# A minibinder for a CRISPR type III-associated protein

The starting design was a 63-residue minibinder that met its target through its first helix and the strand that follows. The target was a CRISPR type III-associated protein domain-containing protein from Actinomycetes, and the sequence used may be just one domain of it.

Target sequence: MTSQTNILRFQIDFLGPFHVSSSPDEGLDRTVDREVPLPASGIKGLMRAQCTHILMVPTSIVDSIFGSKKCEAAWLWTDPEFATDPIPEKVARLRLSDSDDGAAESGLLMLGEHLWATTASFTLTMRHPLEADEAARHRLVLRAAARSIVGLGGSRRRGEGWVNVFDVNPDGTPAAWSVEDSSRLLDLRESAA

Starting design: SEREAIARGLLEVLAAGLIFRDVEYHENPPNDYVEFDVLTADGRPYTLYADKDGLITAAEPRN

Folding the sequences together gives this model.
Amino acid sequence: MTSQTNILRFQIDFLGPFHVSSSPDEGLDRTVDREVPLPASGIKGLMRAQCTHILMVPTSIVDSIFGSKKCEAAWLWTDPEFATDPIPEKVARLRLSDSDDGAAESGLLMLGEHLWATTASFTLTMRHPLEADEAARHRLVLRAAARSIVGLGGSRRRGEGWVNVFDVNPDGTPAAWSVEDSSRLLDLRESAA
Amino acid sequence: SEREAIARGLLEVLAAGLIFRDVEYHENPPNDYVEFDVLTADGRPYTLYADKDGLITAAEPRN
Repeated sequence: MTSQTNILRFQIDFLGPFHVSSSPDEGLDRTVDREVPLPASGIKGLMRAQCTHILMVPTSIVDSIFGSKKCEAAWLWTDPEFATDPIPEKVARLRLSDSDDGAAESGLLMLGEHLWATTASFTLTMRHPLEADEAARHRLVLRAAARSIVGLGGSRRRGEGWVNVFDVNPDGTPAAWSVEDSSRLLDLRESAA
Repeated sequence: SEREAIARGLLEVLAAGLIFRDVEYHENPPNDYVEFDVLTADGRPYTLYADKDGLITAAEPRN
């Protein structure tokens, strides 16, 4: 008997610094809280978005995993735990123009606070027992969603917040993703092309 | 469709043991294609090209 079907473990490898500023619509100190710099709710939201927009996972499966107005989420996300405390750093970055005529805006500096870390980990736990086939489908989708994440935080396309996220075996080694995993995920897709 | 080509191609990237970084669909009728920016496990960057069905057709190093 093993409890591994009700738990998924993920590792986050940081490929660069990540942004520590608060969301744009907050009126108070919204610099990232250094005690919870990557809240579970943010990771959950990003994984849901990957399922819907990139992986084209059927809506009924997405709602079952992440929750909806009609049903409680089947899984619980934990806040990531960092292997070492993130190190704050002031950084400057160029502001790039979107204009084809404009070239990058020359010399402009934007000062911000960034955190450096090497790895973090988080877990997902099944809220209630699921039928074996359903549990397998959820695990497959969640593993793919994590592996499709390219960045955390606000400025991902500018080299900030780049990550690699993947599930790990109970011994901490990276879990493999196989051709069969991809085939099974394609079989779940709602749209018949 | 663009979404289907991206989804299928991404799954090929994952099955190849590559790290997904970015995707861009290029309309170029009748030969639309998808570019995937990826890293190898040891961090070397590549661009993969997929056709409009998501089949990876080429790969080249990215400097």

Near the start of helix 1, the binder's R3 hydrogen-bonded to the backbone of target T52. R3, E4 and A7 lay against target M56, with A7 also touching L55, while binder R8 sat near the like charge of target R189. Further along, binder L11 rested on target S182, L185 and L186, and its backbone hydrogen-bonded to S182. Binder L14 met target R147 and W177, and binder A15 met V179.

In strand 1, binder I19 touched target N164, and F20 covered target S148 and V150. Binder R21 lay along target V150 and W162 and hydrogen-bonded to the backbone of V150 and V163.

All structures and binding changes here came from a model's predictions for each variant, and none was measured. Each design was made from the running best, initially the starting design, and compared with it.

## Helix 1 and the adjoining strand

In simulations of the complex, the R3→H/L11→F/I19→L variant was predicted to bind far less favorably than the starting design. The model could not place it reliably on the target, so there were no new contacts to read. Histidine has less reach than the arginine that had bonded to target T52, phenylalanine is bulkier than the leucine beside target L185 and L186, and leucine branches differently from isoleucine. Any of these could have contributed, and none was kept.

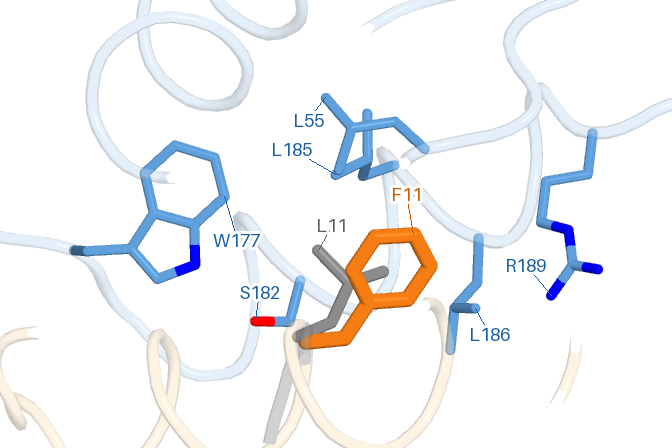
L11→F near target L55, W177, L185 and L186, with the old side chain in gray, the new one in orange and target residues in blue. Here and below, any dashes link polar atoms that lie close in one sampled model; the text follows the consensus of the predictions, so the two can differ.

With A7→P, predicted binding improved over the starting design. Proline kept alanine's contacts with target L55 and M56 and added one with R189. Binder R3 exchanged its hydrogen bond to the T52 backbone for a backbone hydrogen bond with target R189, and binder E4 came away from M56. Proline often disrupts helices, but here its compact ring may have filled the space better and reseated the start of the helix. This design became the running best.

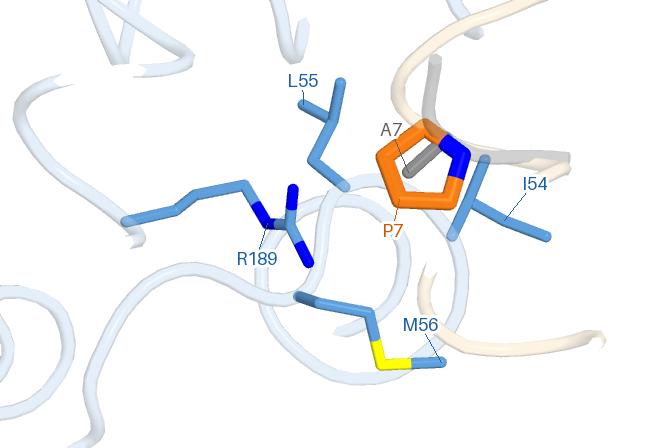
A7→P beside target I54, L55, M56 and R189.

P7→A/N31→D was predicted to weaken binding. The restored alanine still touched target L55, M56 and R189, but binder R3 lost its bond with R189 and returned to T52. Position 31, in a binder loop, made no lasting contact as either residue. The reversal was therefore the likelier cause, suggesting that proline mattered for how it set the helix as well as for what it touched. P7 stayed.

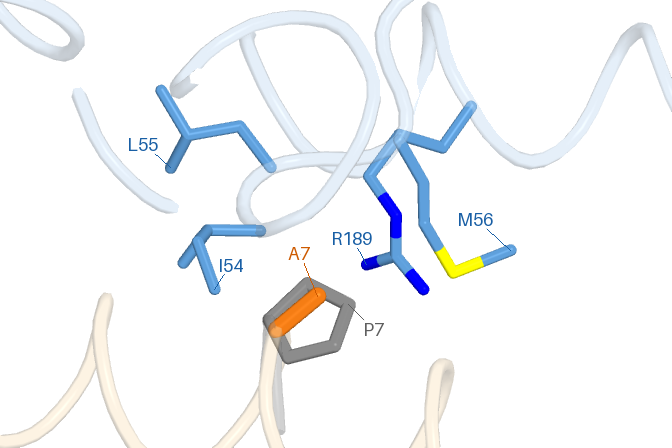
P7→A with target I54, L55, M56 and R189.

## Strand 1 and positions away from the target

The modelled E4→R/R21→H variant bound far less favorably than the running best. Binder E4 had only grazed target R189, and arginine there held no contact. H21 lay against target L15 and W162, but lost the contact with V150 and both the V150 and V163 backbone hydrogen bonds. Histidine was probably too short to reach those backbone groups, although replacing a negative charge near R189 with a positive one may also have hurt. Both mutations were dropped.

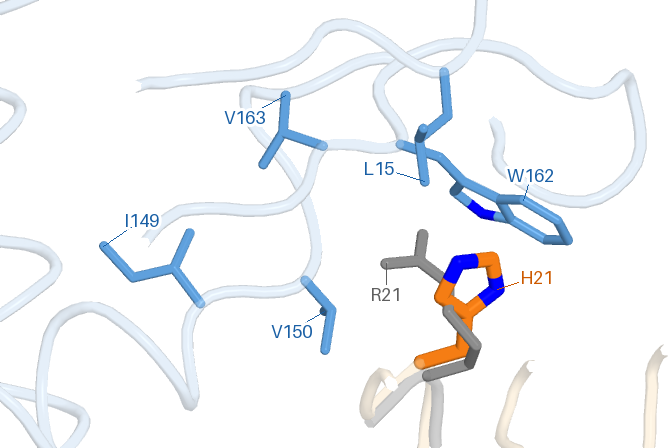
R21→H among target L15, V150, W162 and V163.

For V13→I/N31→D/V34→L, computed binding held about steady. These positions, in helix 1, a loop and strand 2, stayed clear of the target before and after. The result also supported the view that N31→D had been a bystander in its earlier pairing. The running best was unchanged.

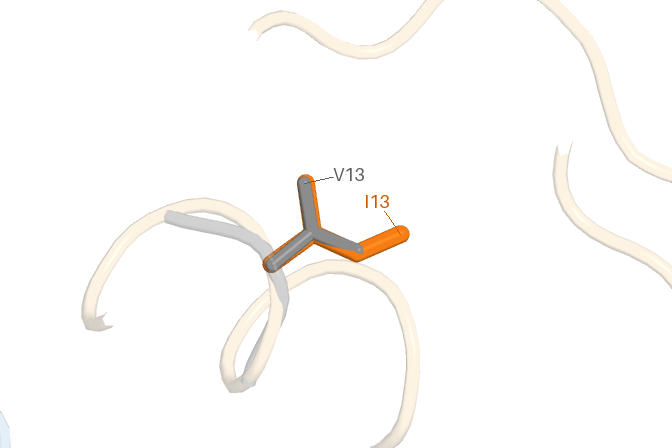
V13→I, with no target residue near enough to be drawn.

R21→Q/R62→Q weakened predicted binding. Binder loop position 62 was off the interface with either side chain. Q21 kept a contact with target W162 but gave up V150 and the hydrogen bonds to the target backbone. Glutamine can donate hydrogen bonds, so polarity alone appeared insufficient without arginine's length and charged, flat tip. The design was set aside.

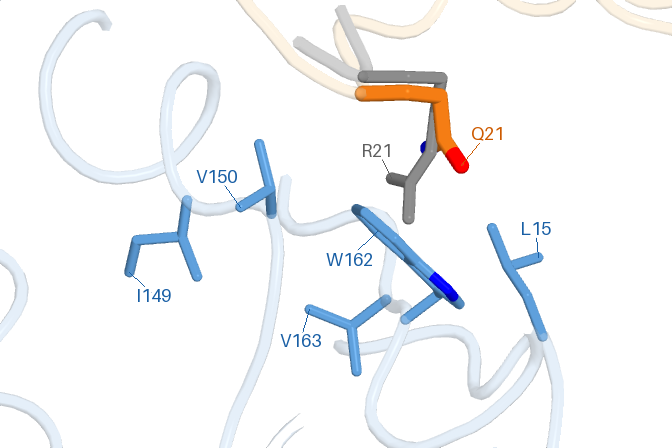
R21→Q next to target V150, W162 and V163.

In simulations, L14→H/R21→L was predicted to bind less favorably than the running best. The binder settled in a different pose. H14 still lay against target R147 and W177 and gained a hydrogen bond to R147, whereas L21 only brushed target L15 and W162. A leucine side chain cannot donate hydrogen bonds, which plausibly left the strand unanchored, but the pairing and the altered pose prevented a separate verdict on H14. Neither was carried forward.

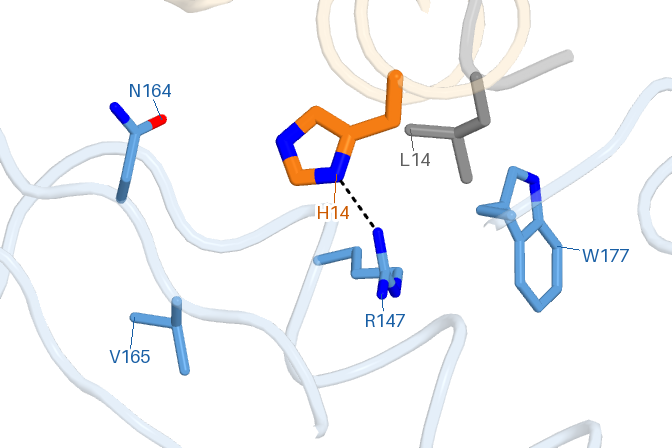
L14→H near target R147, N164, V165 and W177.

## Along the face of helix 1

With L11→Y alone, modelled binding deteriorated. Tyrosine preserved leucine's contacts with target S182, L185 and L186 and the backbone hydrogen bond to S182, and it also reached L55. No lost contact explained the decline. A large ring with a polar hydroxyl may have fitted poorly among the target's leucines, and an aromatic residue here had also featured in the first design. L11 was retained.

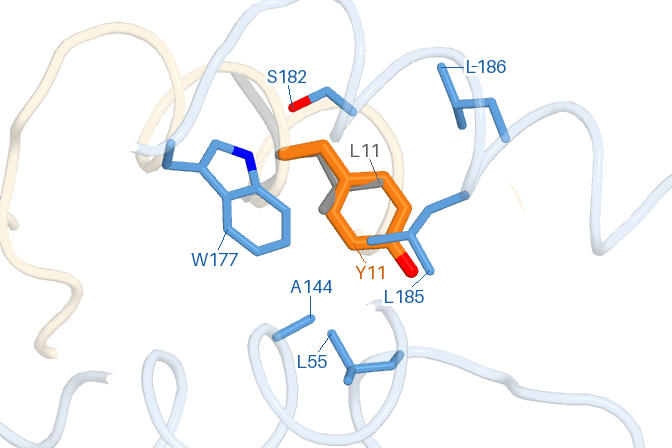
L11→Y among target L55, S182, L185 and L186.

L14→F/P29→D was predicted to improve binding. Leucine had touched target R147 and W177, and phenylalanine extended this to A144 and S148. Binder L11 also gained a contact with W177. A broad, flat ring is well suited to lying against a tryptophan and an arginine side chain, and it seemed to fill this site more completely. Loop position 29 remained off the target, making F14 the likelier source of the gain, though it was not tested alone. Both mutations entered the running best.

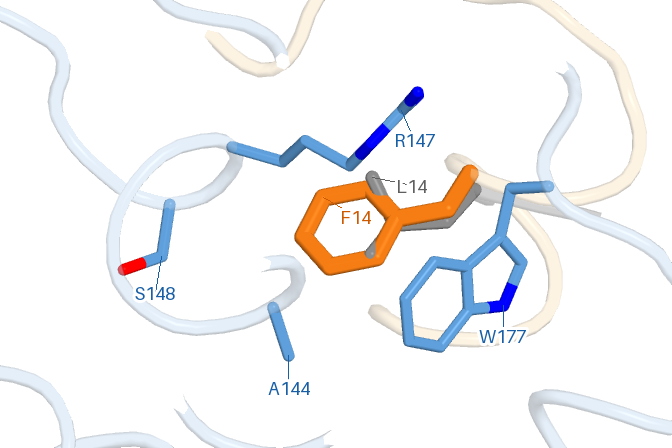
L14→F with target A144, R147, S148 and W177.

The L11→V/K52→Q variant was computed to bind about as favorably as the running best. Valine lost touch with target W177 and L185 but kept S182, L186 and the backbone hydrogen bond. Binder position 52, in a loop, had no regular contact in either form. Position 11 thus seemed to tolerate a smaller aliphatic side chain better than a larger aromatic one. The design was not adopted.

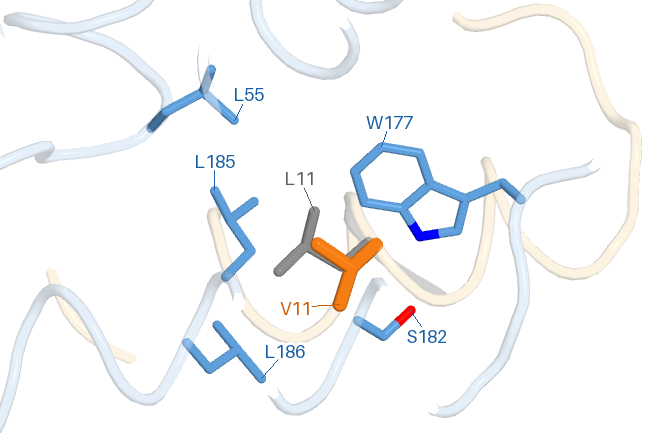
L11→V near target W177, S182, L185 and L186.

For E2→R/I6→Y/L11→V, predicted binding improved over the running best. Isoleucine 6 had only skimmed target I54, while tyrosine lay firmly against it. R2 lightly touched target M56, which E2 had not reached. V11 again lost W177, but this time kept L185 along with S182, L186 and the hydrogen bond. Since valine had made little difference in the previous design, the gain probably came from the start of the helix, perhaps from the tyrosine ring covering the hydrophobic I54. The shares of R2 and Y6 could not be separated, and all three mutations were carried forward.

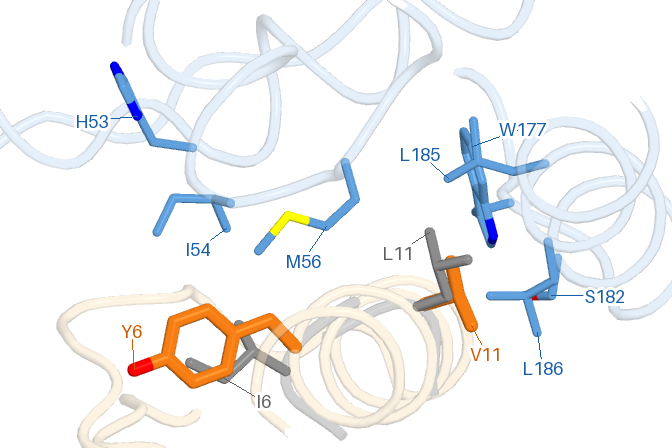
L11→V and I6→Y with target I54, M56, S182, L185 and L186.

A15→E had essentially no effect on computed binding. Alanine had made only glancing contact with target W177 and S182. Glutamate leaned on target V179 and hydrogen-bonded to S182, while binder V11 lost its contact with L185. That loss, or the cost of taking a charged group partly out of water, may have offset the new bond. A15 remained.

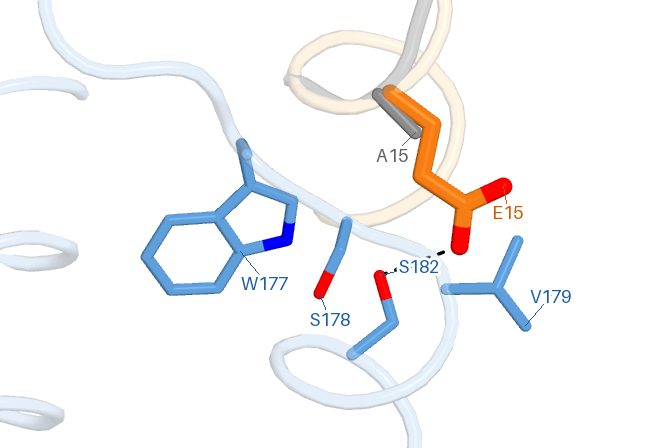
A15→E beside target W177, S178, V179 and S182.

## Across the helix and strands

In simulations, P7→T/A15→G/R21→F was predicted to bind far less favorably than the running best. The pose changed: T7 left the target's L55, M56 and R189 and merely grazed V179 and L186, and G15 held no contact. F21 ended up against target L55 and L185, having lost all of arginine's partners. Removing both the proline and the strand's hydrogen bonds probably freed the binder to shift, and glycine may have loosened the helix. None of the three was kept.

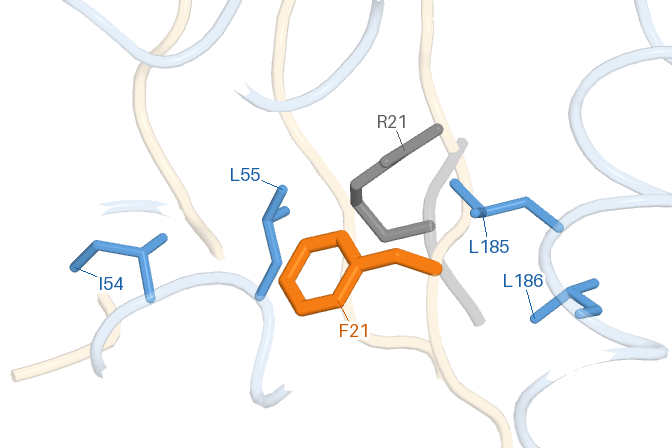
R21→F, with the old binder overlaid on the new pose, near target I54, L55, L185 and L186.

With P7→F/A15→L, predicted binding deteriorated sharply. No dependable placement emerged, so contacts could not explain the result. Both mutations enlarged small residues on the helix's binding face. As position 15 had already accepted glutamate, crowding by phenylalanine against target L55, M56 and R189 was the more plausible cause, though unproven. The running best stood.

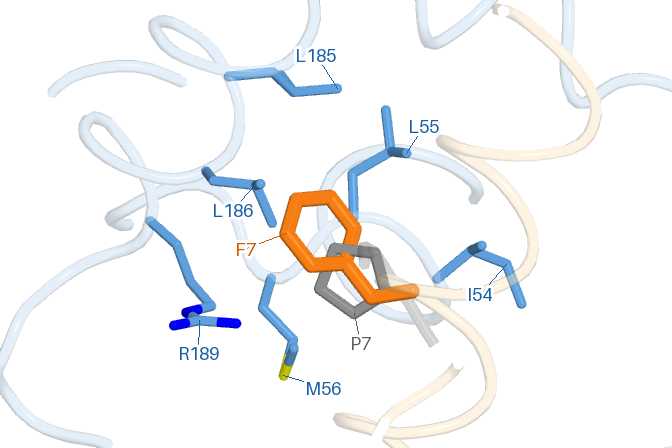
P7→F near target L55, M56, L185, L186 and R189.

Y6→T/F14→L/L39→E was predicted to weaken binding greatly. T6 still touched target I54, though with a much smaller side chain. L14 kept target A144, R147 and W177 but lost S148. In strand 2, binder L39 had rested against target W162, which glutamate scarcely reached. Binder A15 gained a contact with V179. The design probably suffered from thinner hydrophobic cover at three sites at once, and no single mutation could be blamed. It was discarded.

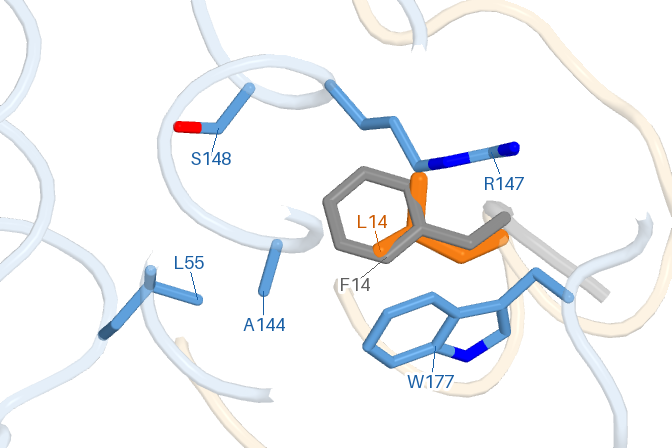
F14→L with target A144, R147, S148 and W177.

## The complete interface

The best design overall carried E2→R/I6→Y/A7→P/L11→V/L14→F/P29→D. It was predicted to bind far more favorably than the starting design, with a confidently modelled interface.

Final design: SRREAYPRGLVEVFAAGLIFRDVEYHENDPNDYVEFDVLTADGRPYTLYADKDGLITAAEPRN

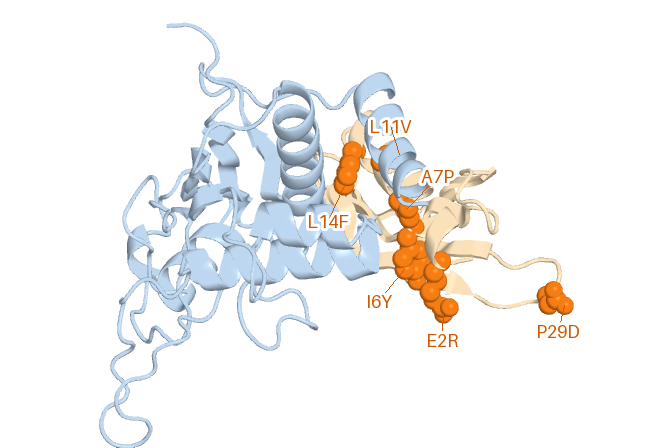
The final complex, with the target in pale blue, the binder in pale orange and side chains that differ from the start as orange spheres.

The predictions favored a helix with side chains closely sized to each site. At binder position 7, they preferred a compact proline against target L55, M56 and R189, with binder R3 hydrogen-bonding to R189. The best design had a tyrosine at position 6 over target I54. Position 11 suited leucine or valine against target S182, L185 and L186, whereas position 14 appeared to prefer phenylalanine across target A144, R147, S148 and W177.

In the strands, the predictions favored arginine at position 21, bonded to the backbone of target V150 and V163 and lying along W162. Every design that replaced it fared worse, although each carried other mutations. Binder I19 against target N164, F20 over S148 and V150, and L39 against W162 completed this side, but their individual worth was not established.

The predictions argued for avoiding aromatic bulk at position 11 and probably at 7, losing R21, and shrinking or charging the hydrophobic contacts at 6, 14 and 39 together. Mutations confined to positions away from the target made little predicted difference, and an extra contact or hydrogen bond did not by itself improve modelled binding.